# Mutations in a minibinder against a ribonuclease P protein

The target is the ribonuclease P protein component from Brachybacterium.

Target sequence: MNWSRHRLHTAQQFRTASRRGVRAARSHVVAHLVLRTEGPQEARVGFVVSTKVGNSVIRHRVTRRLREITRAHLAEIPESSDLVLRTLPGIQDVPFAELEEQVVGALSSARRKLERRGARSSSEGSSAAASAPAPGPRA

Starting binder sequence: NKKLEKAIQDLGDLQNEFISDQFQFIMMLEAIEGGDKEEIAAAIAWYEKNSKELKEHFEAFLKELAAQ

Co-folded model of the target and the binder:
Amino acid sequence: MNWSRHRLHTAQQFRTASRRGVRAARSHVVAHLVLRTEGPQEARVGFVVSTKVGNSVIRHRVTRRLREITRAHLAEIPESSDLVLRTLPGIQDVPFAELEEQVVGALSSARRKLERRGARSSSEGSSAAASAPAPGPRA
Amino acid sequence: NKKLEKAIQDLGDLQNEFISDQFQFIMMLEAIEGGDKEEIAAAIAWYEKNSKELKEHFEAFLKELAAQ
């Protein structure tokens, strides 16, 4: 599998998912999930590992673990969507099986929220103002 | 060619870390709005520190790849 097709490529893609996406959290991860209106059909994933998690070696290890989990569960990520997984403190000490459970759970909850948003959006599709460019961070 | 495949995955993970740091820096700057010099200086210091760590990690990665 060419995993590079499933990576976020720009800071703006991270920002869009974080600001416009639905949000679901577990003890050590937060999932942000947004449906794209343009671009390829492949789901894309990006990881935000807080500096509070540890040094660069520890953070790189966490990034690898999150990539392994999302690669294994790629079919559970909606097509044409961007997923950002953000870490919460302590994630570096979580056993892999528990981390996988948290990621899958957060993703499942985010998918359900996204589906509910899609149902409302279909009935409100003429609300173009709601899909205007994301407001800059105001606070 | 498992060695190269692993190296490509590790490089992609490093790329993710660099991009996510850039994203976080942008968000930090946008949140400051009032132009507070201490907050700006703290954001710059945070980004410079993390950029230096990533550069060192990338250089170590290259040395390991070349040694294989």

All structures and binding outcomes here are computational predictions, and none has been measured.

Mutant 1. Q9R is far inferior to the starting design by the score, so the start remains the baseline, the best design so far. Gln9, on the binder's first helix, rests against target Arg67 and hydrogen-bonds through its backbone to target Arg7. With arginine there, the binder cannot be placed reliably. A likely cause is repulsion between the new positive charge and those target arginines.

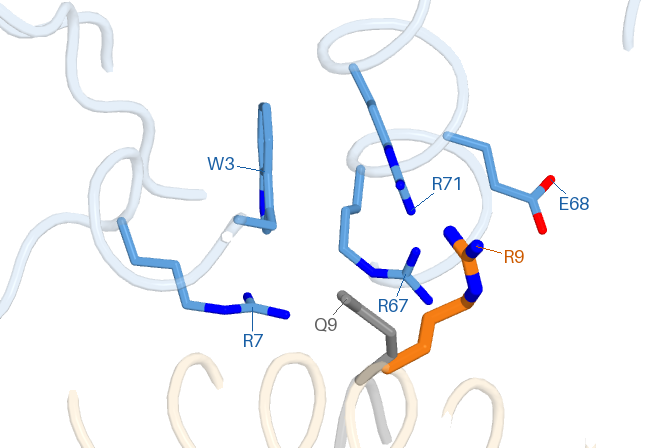
Q9R overlaid on the baseline pose, with the old side chain gray, the new one orange, and target residues including Arg7, Arg67 and Arg71 blue. Dashes in these pictures mark polar contacts in a single prediction; the discussion ignores those that don't recur across predictions.

Mutant 2. M27E+N50S is superior by the score and becomes the baseline. On the first helix, Met27 lies against target Arg15, whereas Glu27 forms a salt bridge with target Arg86. On the second, Asn50 only grazes target Thr51 and Arg59, whereas Ser50 hydrogen-bonds to Arg59. Elsewhere, binder Gln9 gains a hydrogen bond to target Arg67, and binder Ser20 loses contact with target Phe14. Both new side chains offer oxygen to an arginine, but neither can be credited alone.

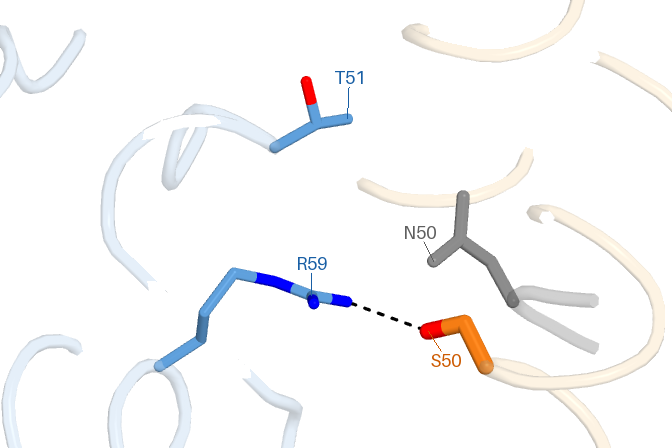
N50S with target Thr51 and Arg59.

Mutant 3. D21L scores as far inferior and is dropped. Asp21, on the first helix, makes only a glancing contact with target Arg59, yet the leucine mutant has no dependable predicted complex. So light a contact does not explain so large a loss.

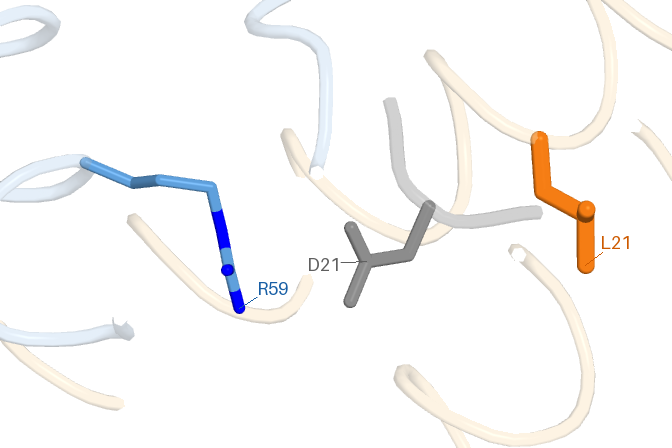
D21L beside target Arg59.

Mutant 4. D13Y+E30W is also far inferior by the score. Both first-helix acids form salt bridges in the baseline: Asp13 with target Arg7 and Arg67, and Glu30 with target Arg15. Bulky, neutral rings cannot replace these charge pairs, which may be why the binder's position becomes uncertain. The share of each mutation is unknown.

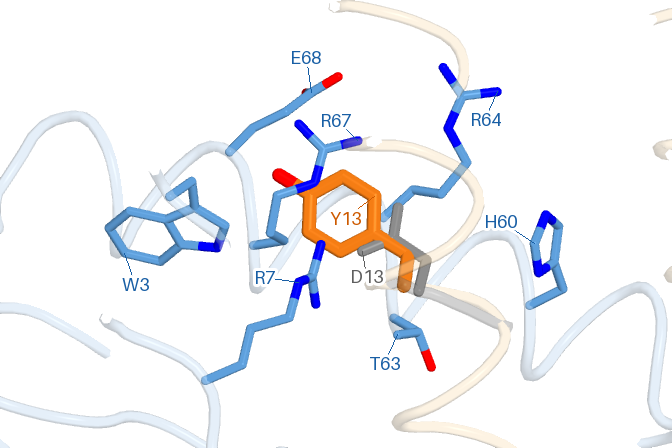
D13Y overlaid on the baseline pose, near target Arg7, Thr63 and Arg67.

Mutant 5. D21I is inferior by a wide margin. As with leucine, a faint contact with target Arg59 gives way to a complex that cannot be modelled with confidence. Two similar results suggest that the charge or polarity of binder Asp21 matters near this arginine-rich surface, even without a close partner.

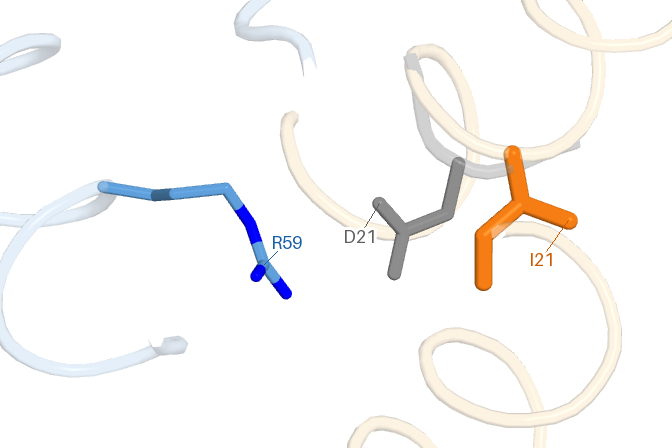
D21I beside target Arg59.

Mutant 6. Q24L ranks as far inferior to the baseline. Gln24, on the first helix, touches target Val48 and hydrogen-bonds to the backbone of target Val49 and Thr51. Leucine might suit the valine, but it has no amide for those bonds, a plausible reason that no reliable binding mode emerges.

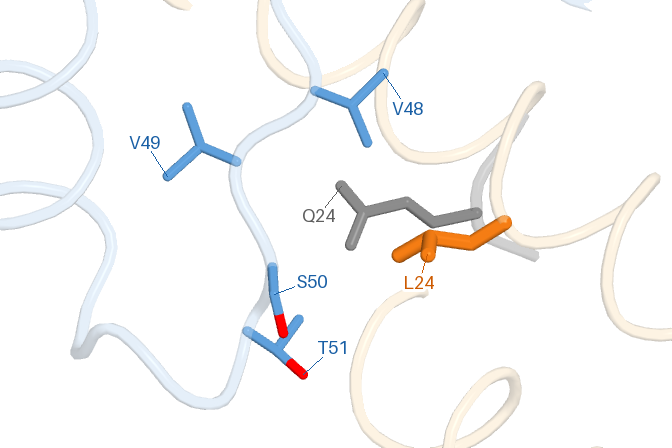
Q24L with target Val48, Val49, Ser50 and Thr51.

Mutant 7. Q9K is far inferior by the score. Binder Lys9 still lies against target Arg67, but the hydrogen bonds of Gln9 to target Arg7 and Arg67 are gone, and the new positive charge sits close to target Arg67 and Arg71. Together with Q9R, this points to repulsion between like charges.

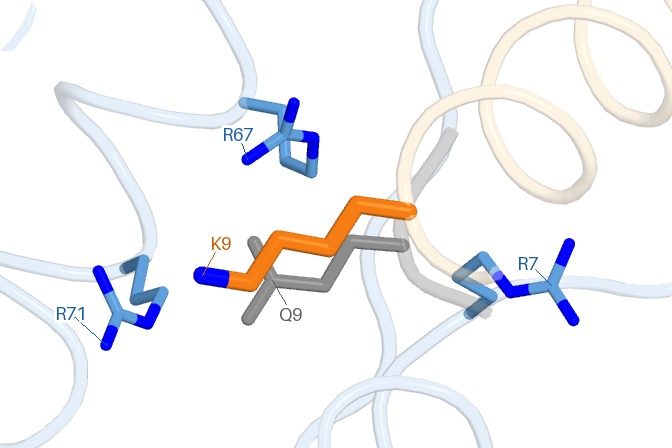
Q9K with target Arg7, Arg67 and Arg71.

Mutant 8. S20V proves greatly inferior by the score. In the baseline, the hydroxyl of first-helix Ser20 hydrogen-bonds to the backbone of target Val49, while the mutant finds no convincing placement. Valine both removes the hydroxyl and adds branched bulk, and either change could be responsible.

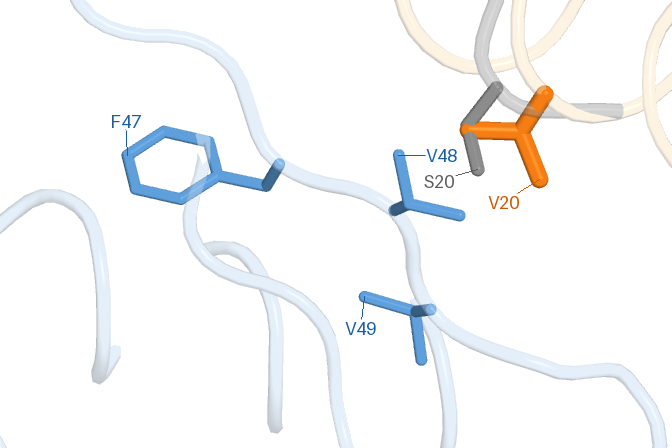
S20V with target Phe47, Val48 and Val49.

Mutant 9. D13E+H57I comes out far inferior. Binder Asp13 bridges target Arg7 and Arg67 and touches Thr63, while His57, on the second helix, rests on target Ser56 and Val57. The mutant's contacts cannot be predicted reliably. Glutamate keeps the charge but is longer, so it may fit the arginines poorly, although losing the histidine could equally be the cause.

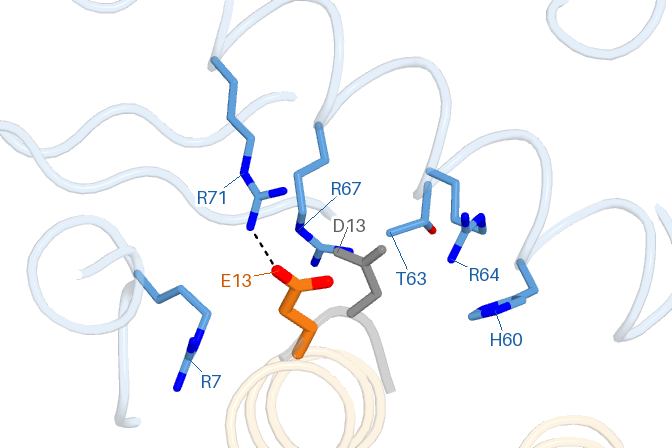
D13E among target residues including Arg7, Thr63 and Arg67.

Mutant 10. E17Y is far inferior by the score. Glu17, on the first helix, hydrogen-bonds to target His60 and fits against both His60 and Thr63. Tyrosine leaves the docking uncertain, perhaps because its ring is too large for this spot or because a negative charge is lost beside a basic target helix.

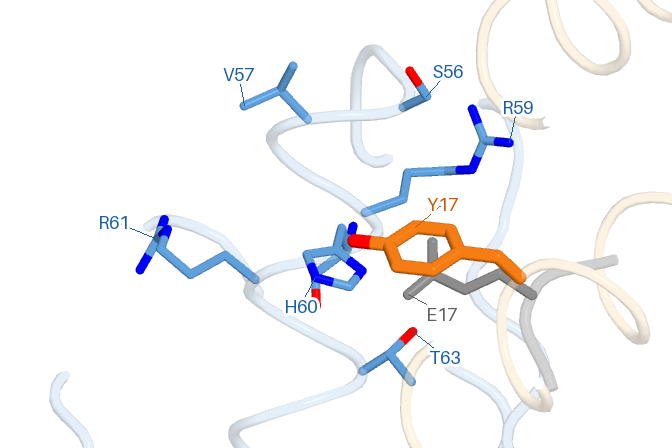
E17Y overlaid on the baseline pose, near target Arg59, His60 and Thr63.

Mutant 11. Q24D scores as much inferior to the baseline, and no trustworthy complex is predicted. Aspartate is shorter than binder Gln24 and cannot donate hydrogen bonds to the backbone of target Val49 and Thr51. Read alongside Q24L, this suggests that the site favors glutamine's combination of reach and a neutral amide.

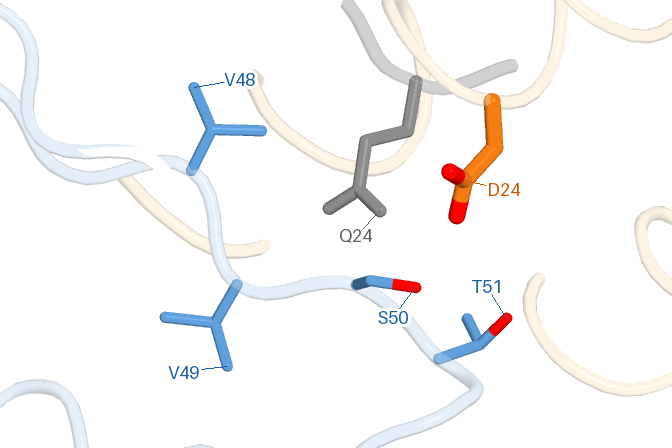
Q24D with target Val48, Val49, Ser50 and Thr51.

Mutant 12. I19E is inferior by a large margin. Ile19, on the first helix, nestles against target His9, Thr10, Ala11 and Phe14, while the glutamate mutant has no well-defined position on the target. Burying a charge against this partly nonpolar patch is probably costly, however well acids suit other parts of the surface.

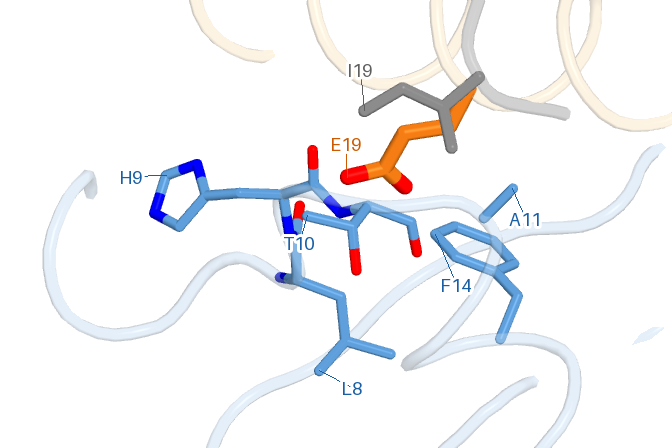
I19E overlaid on the baseline pose, near target His9, Thr10, Ala11 and Phe14.

Mutant 13. D13Q is far inferior by the score, again without a reliable complex. This time binder position 13 changes alone. Glutamine can hydrogen-bond but cannot reproduce the salt bridges to target Arg7 and Arg67. All three substitutions here are consistent with a need for a short acidic side chain.

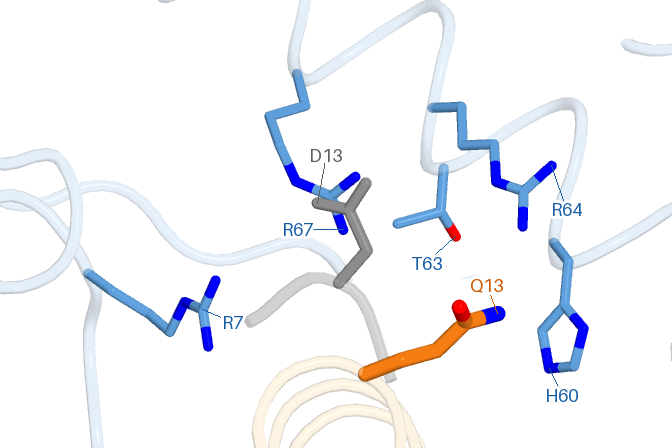
D13Q among target residues including Arg7, Thr63 and Arg67.

Mutant 14. Q9W is superior by the score and joins M27E+N50S in the baseline. Binder Trp9 gives up glutamine's hydrogen bonds to target Arg7 and Arg67, keeps the packing against Arg67, and extends it to target Trp3 and Arg71. A broad aromatic ring can lie against arginines without the repulsion expected for lysine or arginine, which probably explains the contrast at this position.

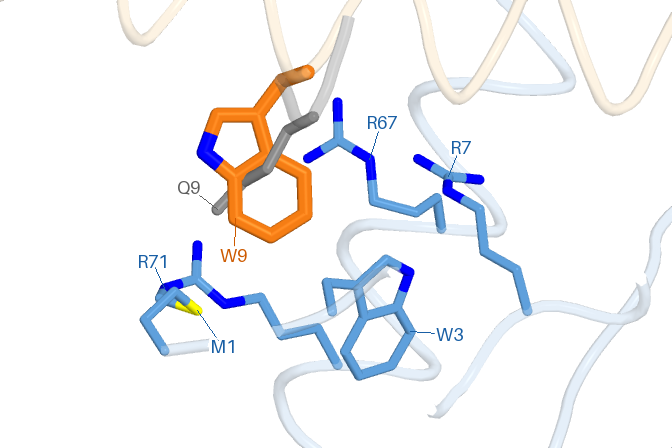
Q9W among target residues including Trp3, Arg67 and Arg71.

Mutant 15. L14F scores as superior and is carried forward. At this first-helix position, leucine and phenylalanine both lean on target His60. Hydrogen bonds also appear from binder Glu17 to target Thr63 and from binder His57 to target Ser56. The aromatic ring may match the histidine better, or it may help by settling the neighboring residues.

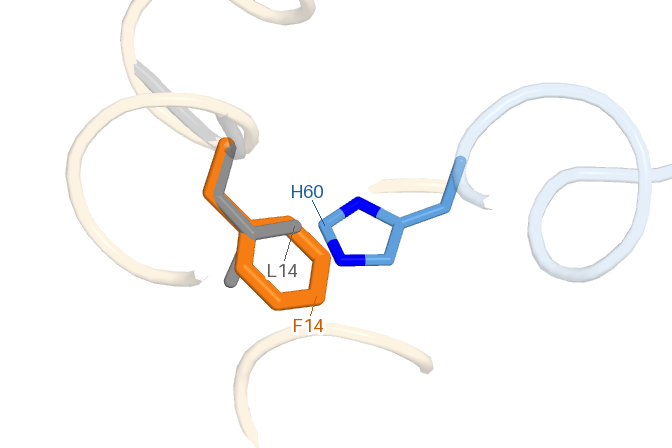
L14F beside target His60.

Mutant 16. Q22F is about level with the baseline by the score and is not kept. Gln22, on the first helix, sits against target Ala11, which phenylalanine only brushes. Meanwhile, binder Ser20 gains contact with target Phe14 and a hydrogen bond to the backbone of target Phe47. These changes may cancel, or position 22 may simply contribute little.

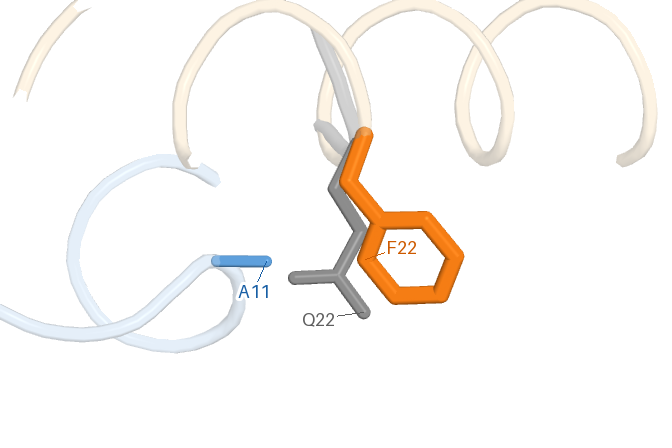
Q22F beside target Ala11.

Mutant 17. F23G is far inferior by the score. Phe23, on the first helix, covers target Ala11, Phe14, Arg15 and Val48, whereas glycine scarcely reaches Ala11. The binder also loses hydrogen bonds from Asp10 to target His60 and from Glu17 to target Thr63, as well as the contact of Gln22 with Ala11. Uncovering the hydrophobic patch is the likely cause, and glycine may loosen the helix too.

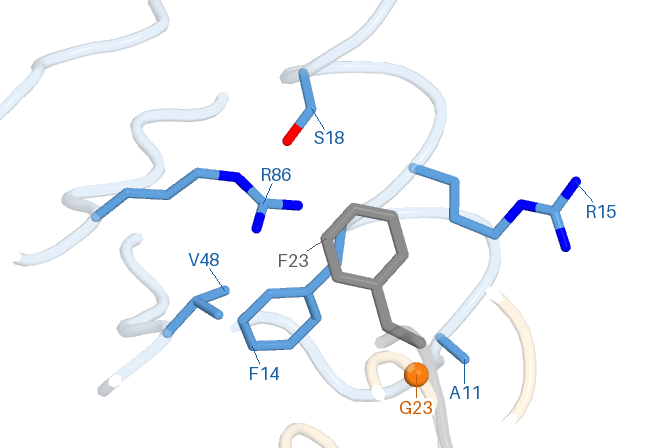
F23G among target residues including Ala11, Phe14, Arg15 and Val48.

Mutant 18. I19L is roughly equivalent by the score, so the baseline keeps Ile19. Leucine retains the contacts with target His9, Thr10 and Phe14, though both it and binder Phe23 lose Ala11. Binder Asn16 now touches target Thr63, and binder Ser20 and Gln24 hydrogen-bond to the backbone of target Val49. Set against I19E, this suggests that hydrophobic character matters more here than exact branching.

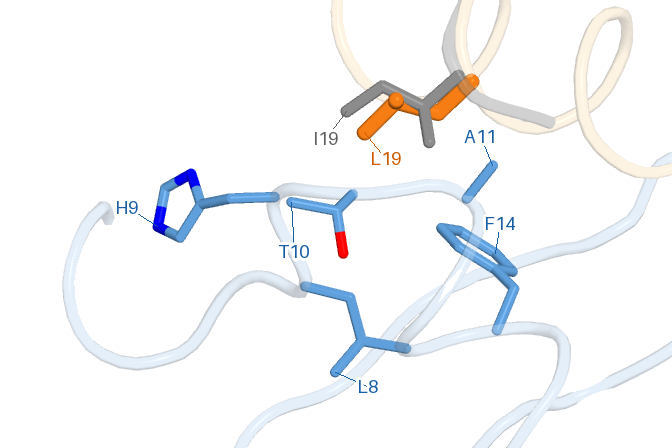
I19L among target residues including His9, Thr10, Ala11 and Phe14.

The best design overall is mutant 15, which carries Q9W+L14F+M27E+N50S. It is far superior to the start by the score, and its interface is predicted with confidence.

Final binder sequence: NKKLEKAIWDLGDFQNEFISDQFQFIEMLEAIEGGDKEEIAAAIAWYEKSSKELKEHFEAFLKELAAQ

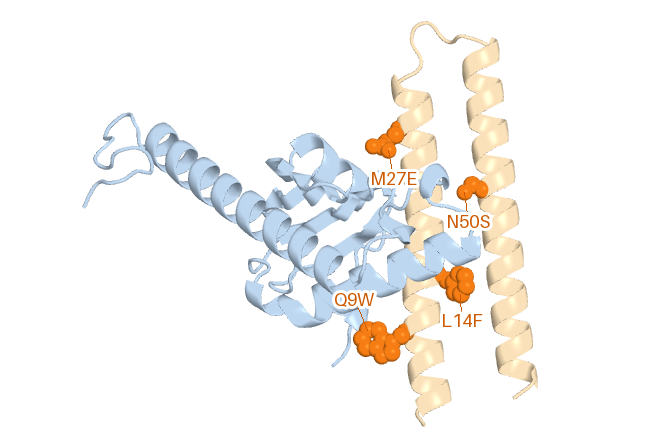
The final complex, with the target pale blue, the binder pale orange, and side chains that differ from the start as orange spheres.

The predictions favor a binder whose first helix carries most of the interface and meets the target's arginines with acids. Binder Asp13 pairs with target Arg7 and Arg67, Glu27 with Arg86, and Glu30 with Arg15. Binder Glu17, which hydrogen-bonds to target His60 and Thr63, is also favored, as is Asp21 despite its minimal contact. The second helix adds contacts from Trp46 to target Thr51, Glu53 to target Arg59, and His57 to target Ser56, though none is tested alone. Likewise, Glu27 and Ser50 are supported only as a pair.

Among these polar contacts, the predictions favor aromatic and hydrophobic binder residues: tryptophan at 9 against target Trp3, Arg67 and Arg71, phenylalanine at 14 against target His60, isoleucine or leucine at 19 against target Phe14, and phenylalanine at 23 over target Phe14 and Val48. Near the target backbone around Val49, they prefer a small serine at binder position 20 and glutamine at 24, although the hydrogen bonds of these two vary between models. Binder position 22 accepts either glutamine or phenylalanine.

In the binder, the predictions argue against a positive charge at 9, replacing the short acid at 13, tyrosine at 17, an acid at 19, aliphatic side chains at 20, 21 or 24, aspartate at 24, and removing the ring at 23.